Mutational analysis of an antibody Fv designed against translation initiation factor 5A

The target was translation initiation factor 5A from the archaeon Hyperthermus butylicus. The site lay mainly on β-strands in its C-terminal half, together with adjoining loops and the end of the chain.

Target sequence: MSVTYATLGELKVGSYIVIDGEPCRIVEMSKAKTGKHGSAKAHVVAVCLFSGNKKTLTAPVDARVEVPIIDKRIGQVIADMGDMVQIMDMETYETFEVEKPKDEDLKSKLQPGVEVEYWVVMGRYMITRVRGAPKS

Starting Fv: VH: QVQLVQSGAEVKKPGASVKVSCKASGYTFTDSLLNWVRQAPGQGLEWMGWIRPLNGKTNYAQKVQGRVTMTADTSTSTAYMDLRSLRSDDTAVYYCARLPSSSRGGDIEVWGQGTTVTVSS VL: DIVMTQTPLSLSVTPGQPASISCKSSQSLLSRHGNTNLYWYLQKPGQPPQLLIYKVSNRASGVPDRFSGSGSGTDFTLKISRVEAEDVGIYYCMQTLGRQYTFGQGTKVEIK

Predicted complex (target, then binder):
Amino acid sequence: MSVTYATLGELKVGSYIVIDGEPCRIVEMSKAKTGKHGSAKAHVVAVCLFSGNKKTLTAPVDARVEVPIIDKRIGQVIADMGDMVQIMDMETYETFEVEKPKDEDLKSKLQPGVEVEYWVVMGRYMITRVRGAPKS
Amino acid sequence: QVQLVQSGAEVKKPGASVKVSCKASGYTFTDSLLNWVRQAPGQGLEWMGWIRPLNGKTNYAQKVQGRVTMTADTSTSTAYMDLRSLRSDDTAVYYCARLPSSSRGGDIEVWGQGTTVTVSS
Amino acid sequence: DIVMTQTPLSLSVTPGQPASISCKSSQSLLSRHGNTNLYWYLQKPGQPPQLLIYKVSNRASGVPDRFSGSGSGTDFTLKISRVEAEDVGIYYCMQTLGRQYTFGQGTKVEIK
Repeated sequence: MSVTYATLGELKVGSYIVIDGEPCRIVEMSKAKTGKHGSAKAHVVAVCLFSGNKKTLTAPVDARVEVPIIDKRIGQVIADMGDMVQIMDMETYETFEVEKPKDEDLKSKLQPGVEVEYWVVMGRYMITRVRGAPKS
Repeated sequence: QVQLVQSGAEVKKPGASVKVSCKASGYTFTDSLLNWVRQAPGQGLEWMGWIRPLNGKTNYAQKVQGRVTMTADTSTSTAYMDLRSLRSDDTAVYYCARLPSSSRGGDIEVWGQGTTVTVSS
Repeated sequence: DIVMTQTPLSLSVTPGQPASISCKSSQSLLSRHGNTNLYWYLQKPGQPPQLLIYKVSNRASGVPDRFSGSGSGTDFTLKISRVEAEDVGIYYCMQTLGRQYTFGQGTKVEIK
């Protein structure tokens, strides 16, 4: 199951939403009534997790939207492969390659032995946090 | 070129221990897991476990859990497999190997030449 | 542990004829990362095993194109389109999905 459902009005800044098939994080949200007696609408600005693109959505607060299921996992960096790092999942011991994050502070901390948090979202992965200093 | 060179053949009695060495060259020893696989005469391959040389983390096969210790010396790029309380059914050729990973595996695979361990009374 | 079952356990093949080896796993080998962790090895007489196929269908470097792998989930097949004398040996499937890596029992391939 890669997504779940919510109404748009249940979401807030910092919530996750699928827009145009992409998982995104809400960075701005406003709600306004349409006229005196109209239904409330929400205007959402979100940043897509993998592309970094900004997207917008305007819909009624009771509109059904997809919310990505985020599987947060712990890994250790096995090898630095240039643009990629090889990570071992610490629960399953599976090793796999993932692109280094674009965030230069995060990228600069990645070296063999570093423990990371990584996310699995709609079949894709990203490193989101360094959990600790390198262990020898 | 990537190479794994193992120690020589051993003959042991039941109840003894054996320690097999595996010296790596041609790659960064700490950047991959090192596996041990054994093969009894006329039998199939049996995975025994792996070690991560960078930090000594191990993952052992259930069948040998409690009797095996895998270690690595990063200063000599050498891994060791110590099997204790030997039985006649531990008679096998023991291999060290870099096995393929789940993401990119085909170009990192290499096996040692094998070490024959004979356990007989 | 994931049990890997090979059939047949032995093949006698006329040179130039095809061969097919089945490997079935006791559970799906598809990982949460989208990989199917199934590998094929050949052990020629007197040699260590050598990798033929990784992740179901990818030939390792230097492996002739008469070798092909296929399958998904729990059912996998290695095919040799035309068996040659150098193909003699024991073929193993292996999985690395679980914490406990396991091999099939092996399939001995001989020339008639």

All structures and binding effects described here were computed rather than measured. Binder residues are marked HC (heavy chain) or LC (light chain), and unmarked residues belong to the target. Numbering runs sequentially along each chain and follows no antibody scheme. Each mutant was made from, and compared with, the current lead, which at first was the starting Fv.

Mutant 1. The mutation was N to L at HC position 55, in CDR-H2, where the asparagine only grazed Q76 and S136. The predicted hold on the target tightened, and this mutant became the current lead. The leucine rested against S136, suggesting that a nonpolar side chain made better use of the target's C-terminal tail.

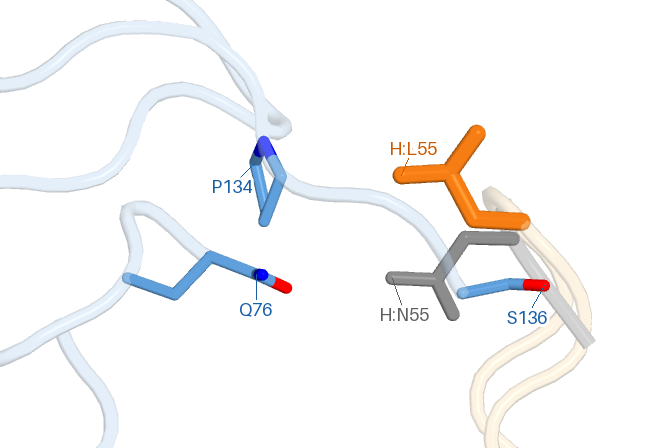
HC N to L at position 55 near Q76, P134 and S136, with the old side chain gray, the new one orange and target residues blue. Here and below, any dashes link polar atoms that lie close in one sampled model; the discussion ignores those that don't recur across predictions.

Mutant 2. L to M at HC position 55 was paired with K to L at HC position 57. HC L55 had touched S136, while HC K57 lay against M88, M90 and Y93 and hydrogen-bonded to Y93. Predicted binding probably moved downward, and the current lead stayed. HC M55 still reached S136, but HC L57 kept only a packing contact with Y93. CDR-H3 gained hydrogen bonds to E97 while losing its salt bridge there. Loss of the lysine's reach and polar tip was a plausible cause, although neither mutation was tested alone.

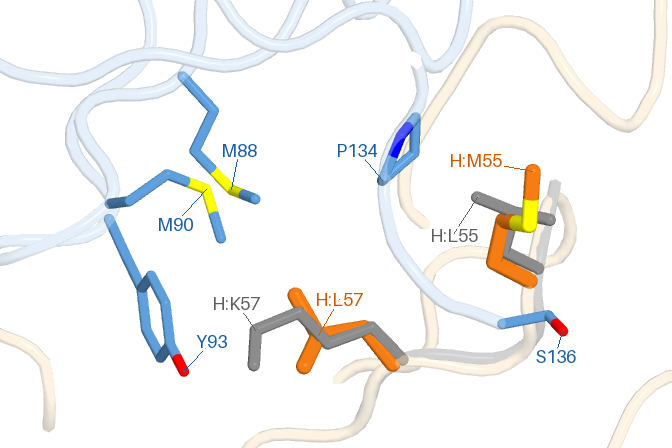
HC L to M at position 55 and K to L at position 57, with M88, M90, Y93, P134 and S136.

Mutant 3. R to F at HC position 52 replaced a CDR-H2 arginine that contacted I78 and hydrogen-bonded to Q76 and the V77 backbone. The resulting Fv was predicted to bind more tightly and became the current lead. The phenylalanine kept the I78 contact without either hydrogen bond. An aromatic ring may have suited this nonpolar spot better than a charge that is costly to remove from water.

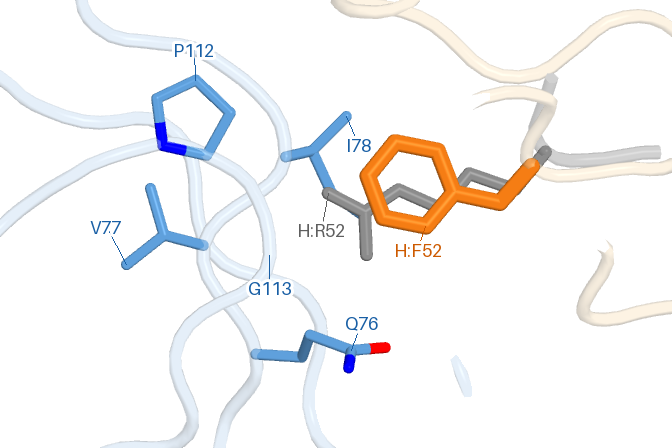
HC R to F at position 52, with Q76, V77, I78, P112 and G113.

Mutant 4. R to Q at LC position 32, in CDR-L1, replaced an arginine lying against the similarly charged R73. The computed verdict was neutral, and the mutation was not kept. The glutamine only brushed D71, R73 and T92, so lost packing may have offset any relief from repulsion.

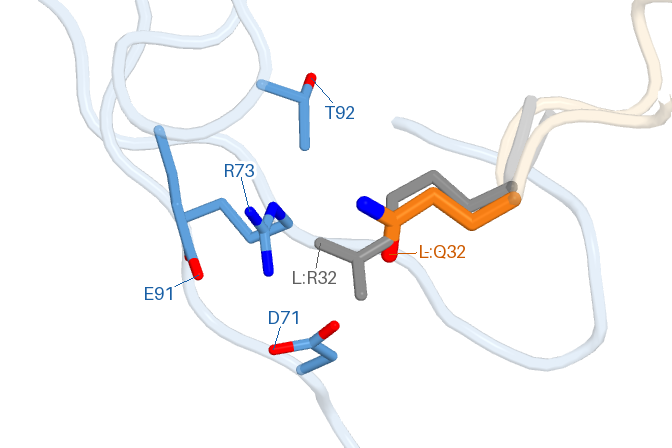
LC R to Q at position 32, with D71, R73, E91 and T92.

Mutant 5. L to V at HC position 54 was combined with G to L at LC position 98, in CDR-L3. HC L54 had rested on P112, and LC G98 scarcely reached T92. The modelled hold was essentially unchanged, and neither mutation was retained. HC V54 still met P112 and LC L98 remained at the fringe of T92, consistent with little net change.

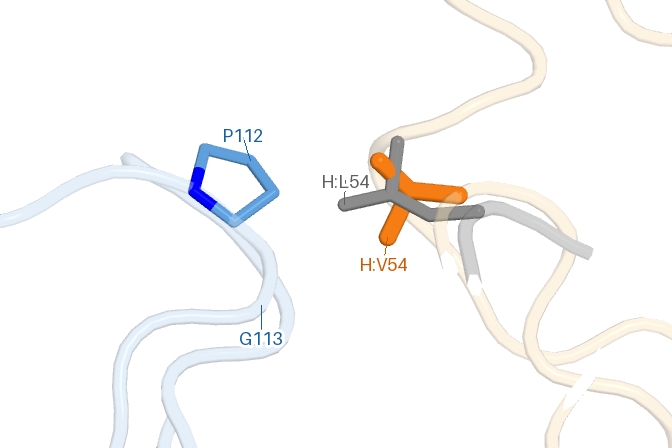
HC L to V at position 54, with P112 and G113.

Mutant 6. D to E at HC position 31, in CDR-H1, lengthened a side chain that touched A79. Predicted binding showed no clear shift, and the current lead stood. The glutamate kept A79, reached P112 and hydrogen-bonded to the D80 backbone, while HC L55 lost contact with S136. The added contacts were apparently insufficient by themselves.

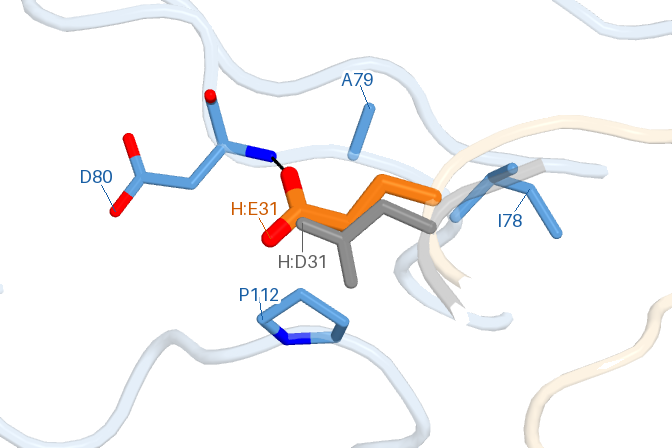
HC D to E at position 31, with I78, A79, D80 and P112.

Mutant 7. S to V at HC position 101, in CDR-H3, replaced a serine that hydrogen-bonded to T95 through both backbone and side chain. This Fv was expected to bind about as tightly as the current lead and was not adopted. The valine packed against T95 instead, perhaps an even trade of polar for nonpolar contact.

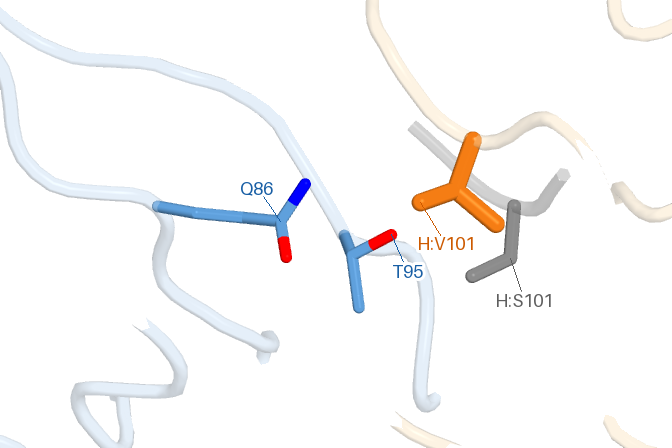
HC S to V at position 101, with Q86 and T95.

Mutant 8. R to D at LC position 32 reversed the charge of the residue lying against R73. The predicted effect was neutral, and the arginine stayed. The aspartate formed a salt bridge with R73. Since positive, neutral and negative side chains fared alike, charge here probably mattered little, possibly because water screened it.

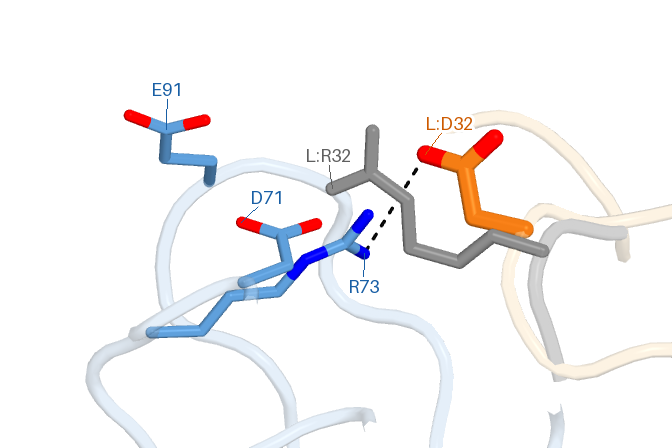
LC R to D at position 32, with D71, R73 and E91.

Mutant 9. S to Q at HC position 101 again replaced the serine bonded to T95. The computed hold stayed about the same, leaving the current lead in place. The glutamine's backbone hydrogen-bonded to Q86 and T95, and its side chain to Q86. The new bonds may merely have replaced bonds to water.

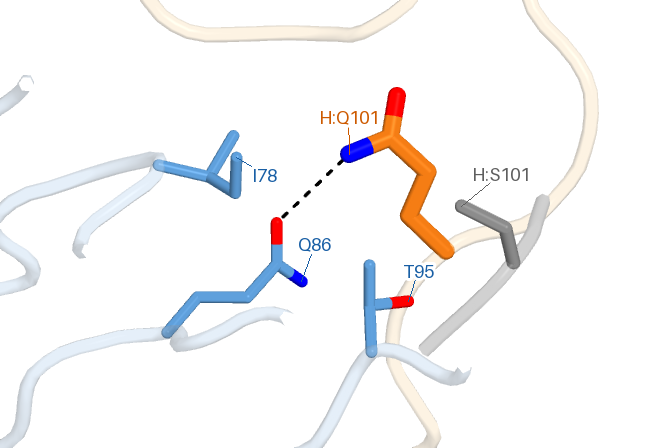
HC S to Q at position 101, with I78, Q86 and T95.

Mutant 10. F to H at HC position 52 accompanied L to H at HC position 55. In the current lead, HC F52 contacted I78, and HC L55 lay against G113, P134 and S136. Predicted binding fell sharply, and both mutations were discarded. The Fv could not be placed reliably on the target, so no new contacts could explain the result. Making two neighboring hydrophobic residues more polar may have disrupted a shared patch, but their separate effects were unknown.

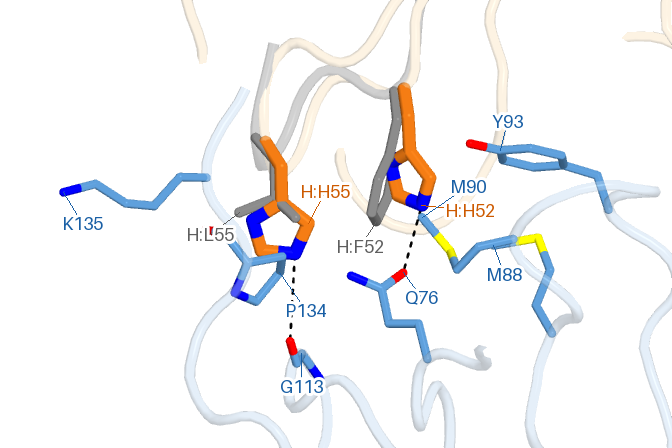
HC F to H at position 52 and L to H at position 55, with the old binder laid onto the new pose and Q76, M88, M90, Y93, G113, P134 and K135 drawn.

Mutant 11. D to E at HC position 31 was combined with S to V at HC position 101. The aspartate had touched A79, and the serine had hydrogen-bonded to T95. The resulting Fv was predicted to be a slightly tighter binder and became the current lead. HC E31 added the P112 contact and the D80 backbone bond, and HC V101 rested on T95. Each mutation had been neutral alone, so two marginal gains may have added up.

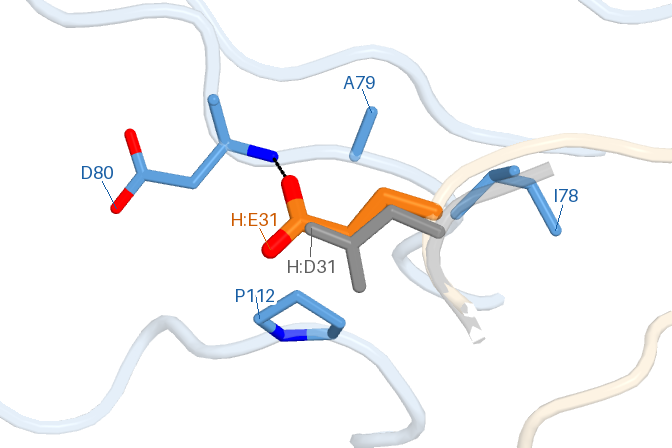
HC D to E at position 31 in the double mutant, with I78, A79, D80 and P112.

Mutant 12. R to L at LC position 99, in CDR-L3, replaced an arginine that lay against Y93 and hydrogen-bonded to the E91 backbone. The predicted verdict was unfavorable, and the arginine was retained. The leucine contacted T92 and Y93, but its side chain could not donate a hydrogen bond, which probably accounted for the decline.

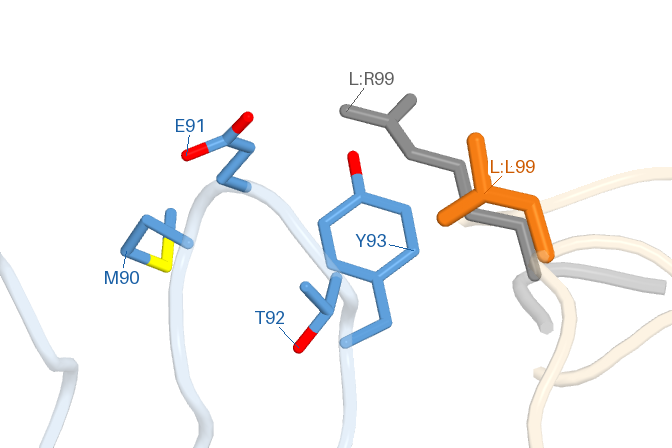
LC R to L at position 99, with M90, E91, T92 and Y93.

Mutant 13. R to Y at HC position 104 changed a CDR-H3 residue that only skimmed M81, M84 and E97. The modelled hold neither tightened nor loosened appreciably, and the mutation was dropped. The tyrosine made just a glancing contact with E97, suggesting a peripheral position.

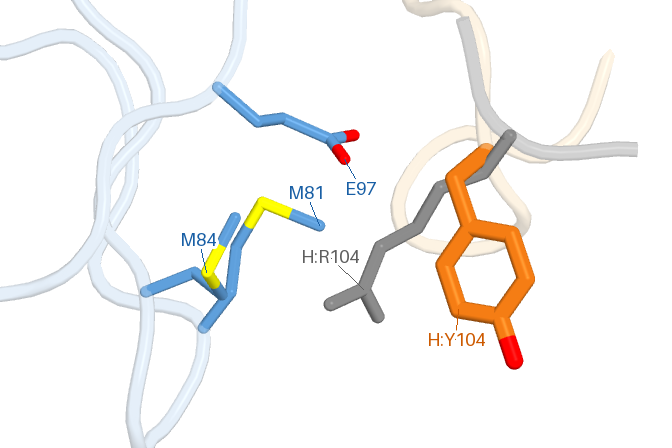
HC R to Y at position 104, with M81, M84 and E97.

Mutant 14. F to Y at HC position 52 added a hydroxyl to the ring resting on I78. Predicted binding remained about level, and the phenylalanine was kept. The tyrosine preserved that contact and hydrogen-bonded to the backbones of V77, I78 and G113. As with the original arginine, polar bonds here seemed to count for less than an uncharged ring against I78.

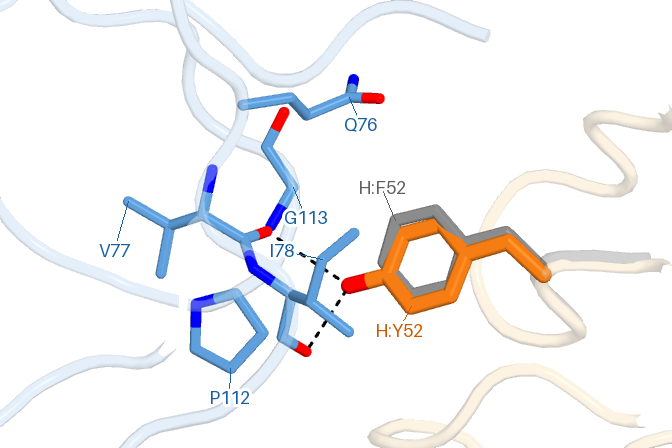
HC F to Y at position 52, with Q76, V77, I78, P112 and G113.

The best design overall was mutant 11, which carried four HC mutations: D to E at position 31, R to F at position 52, N to L at position 55 and S to V at position 101. It was predicted to bind far better than the starting Fv, and its interface was modelled with confidence.

Final Fv: VH: QVQLVQSGAEVKKPGASVKVSCKASGYTFTESLLNWVRQAPGQGLEWMGWIFPLLGKTNYAQKVQGRVTMTADTSTSTAYMDLRSLRSDDTAVYYCARLPVSSRGGDIEVWGQGTTVTVSS VL: DIVMTQTPLSLSVTPGQPASISCKSSQSLLSRHGNTNLYWYLQKPGQPPQLLIYKVSNRASGVPDRFSGSGSGTDFTLKISRVEAEDVGIYYCMQTLGRQYTFGQGTKVEIK

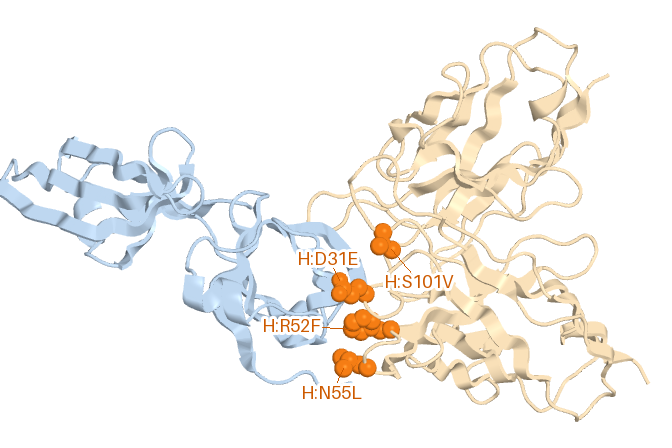
The whole final complex, with the target pale blue, the binder pale orange and side chains that differ from the start as orange spheres.

For this target, the predictions favored hydrophobic side chains at two CDR-H2 positions: phenylalanine or tyrosine at HC 52 against I78, and leucine at HC 55 against the tail from P134 to S136. Glutamate at HC 31 together with valine at HC 101 added a little. Around Y93 they favored long hydrogen-bond donors, namely arginine at LC 99 and, less certainly, lysine at HC 57. The modelled interface also rested on residues that were never varied: HC W50 against M88 and Y93, HC N59 against Y93, and LC S31, H33, N35 and N37 hydrogen-bonded to E94, with LC H33 also nestled against F96, Y118 and Y125.

The predictions argued against paired histidines at HC 52 and 55, leucine at LC 99, and probably the combination of HC M55 with HC L57. LC positions 32 and 98 and HC positions 54 and 104 tolerated the substitutions tried without benefit, and an extra hydrogen bond or salt bridge did not by itself assure tighter predicted binding.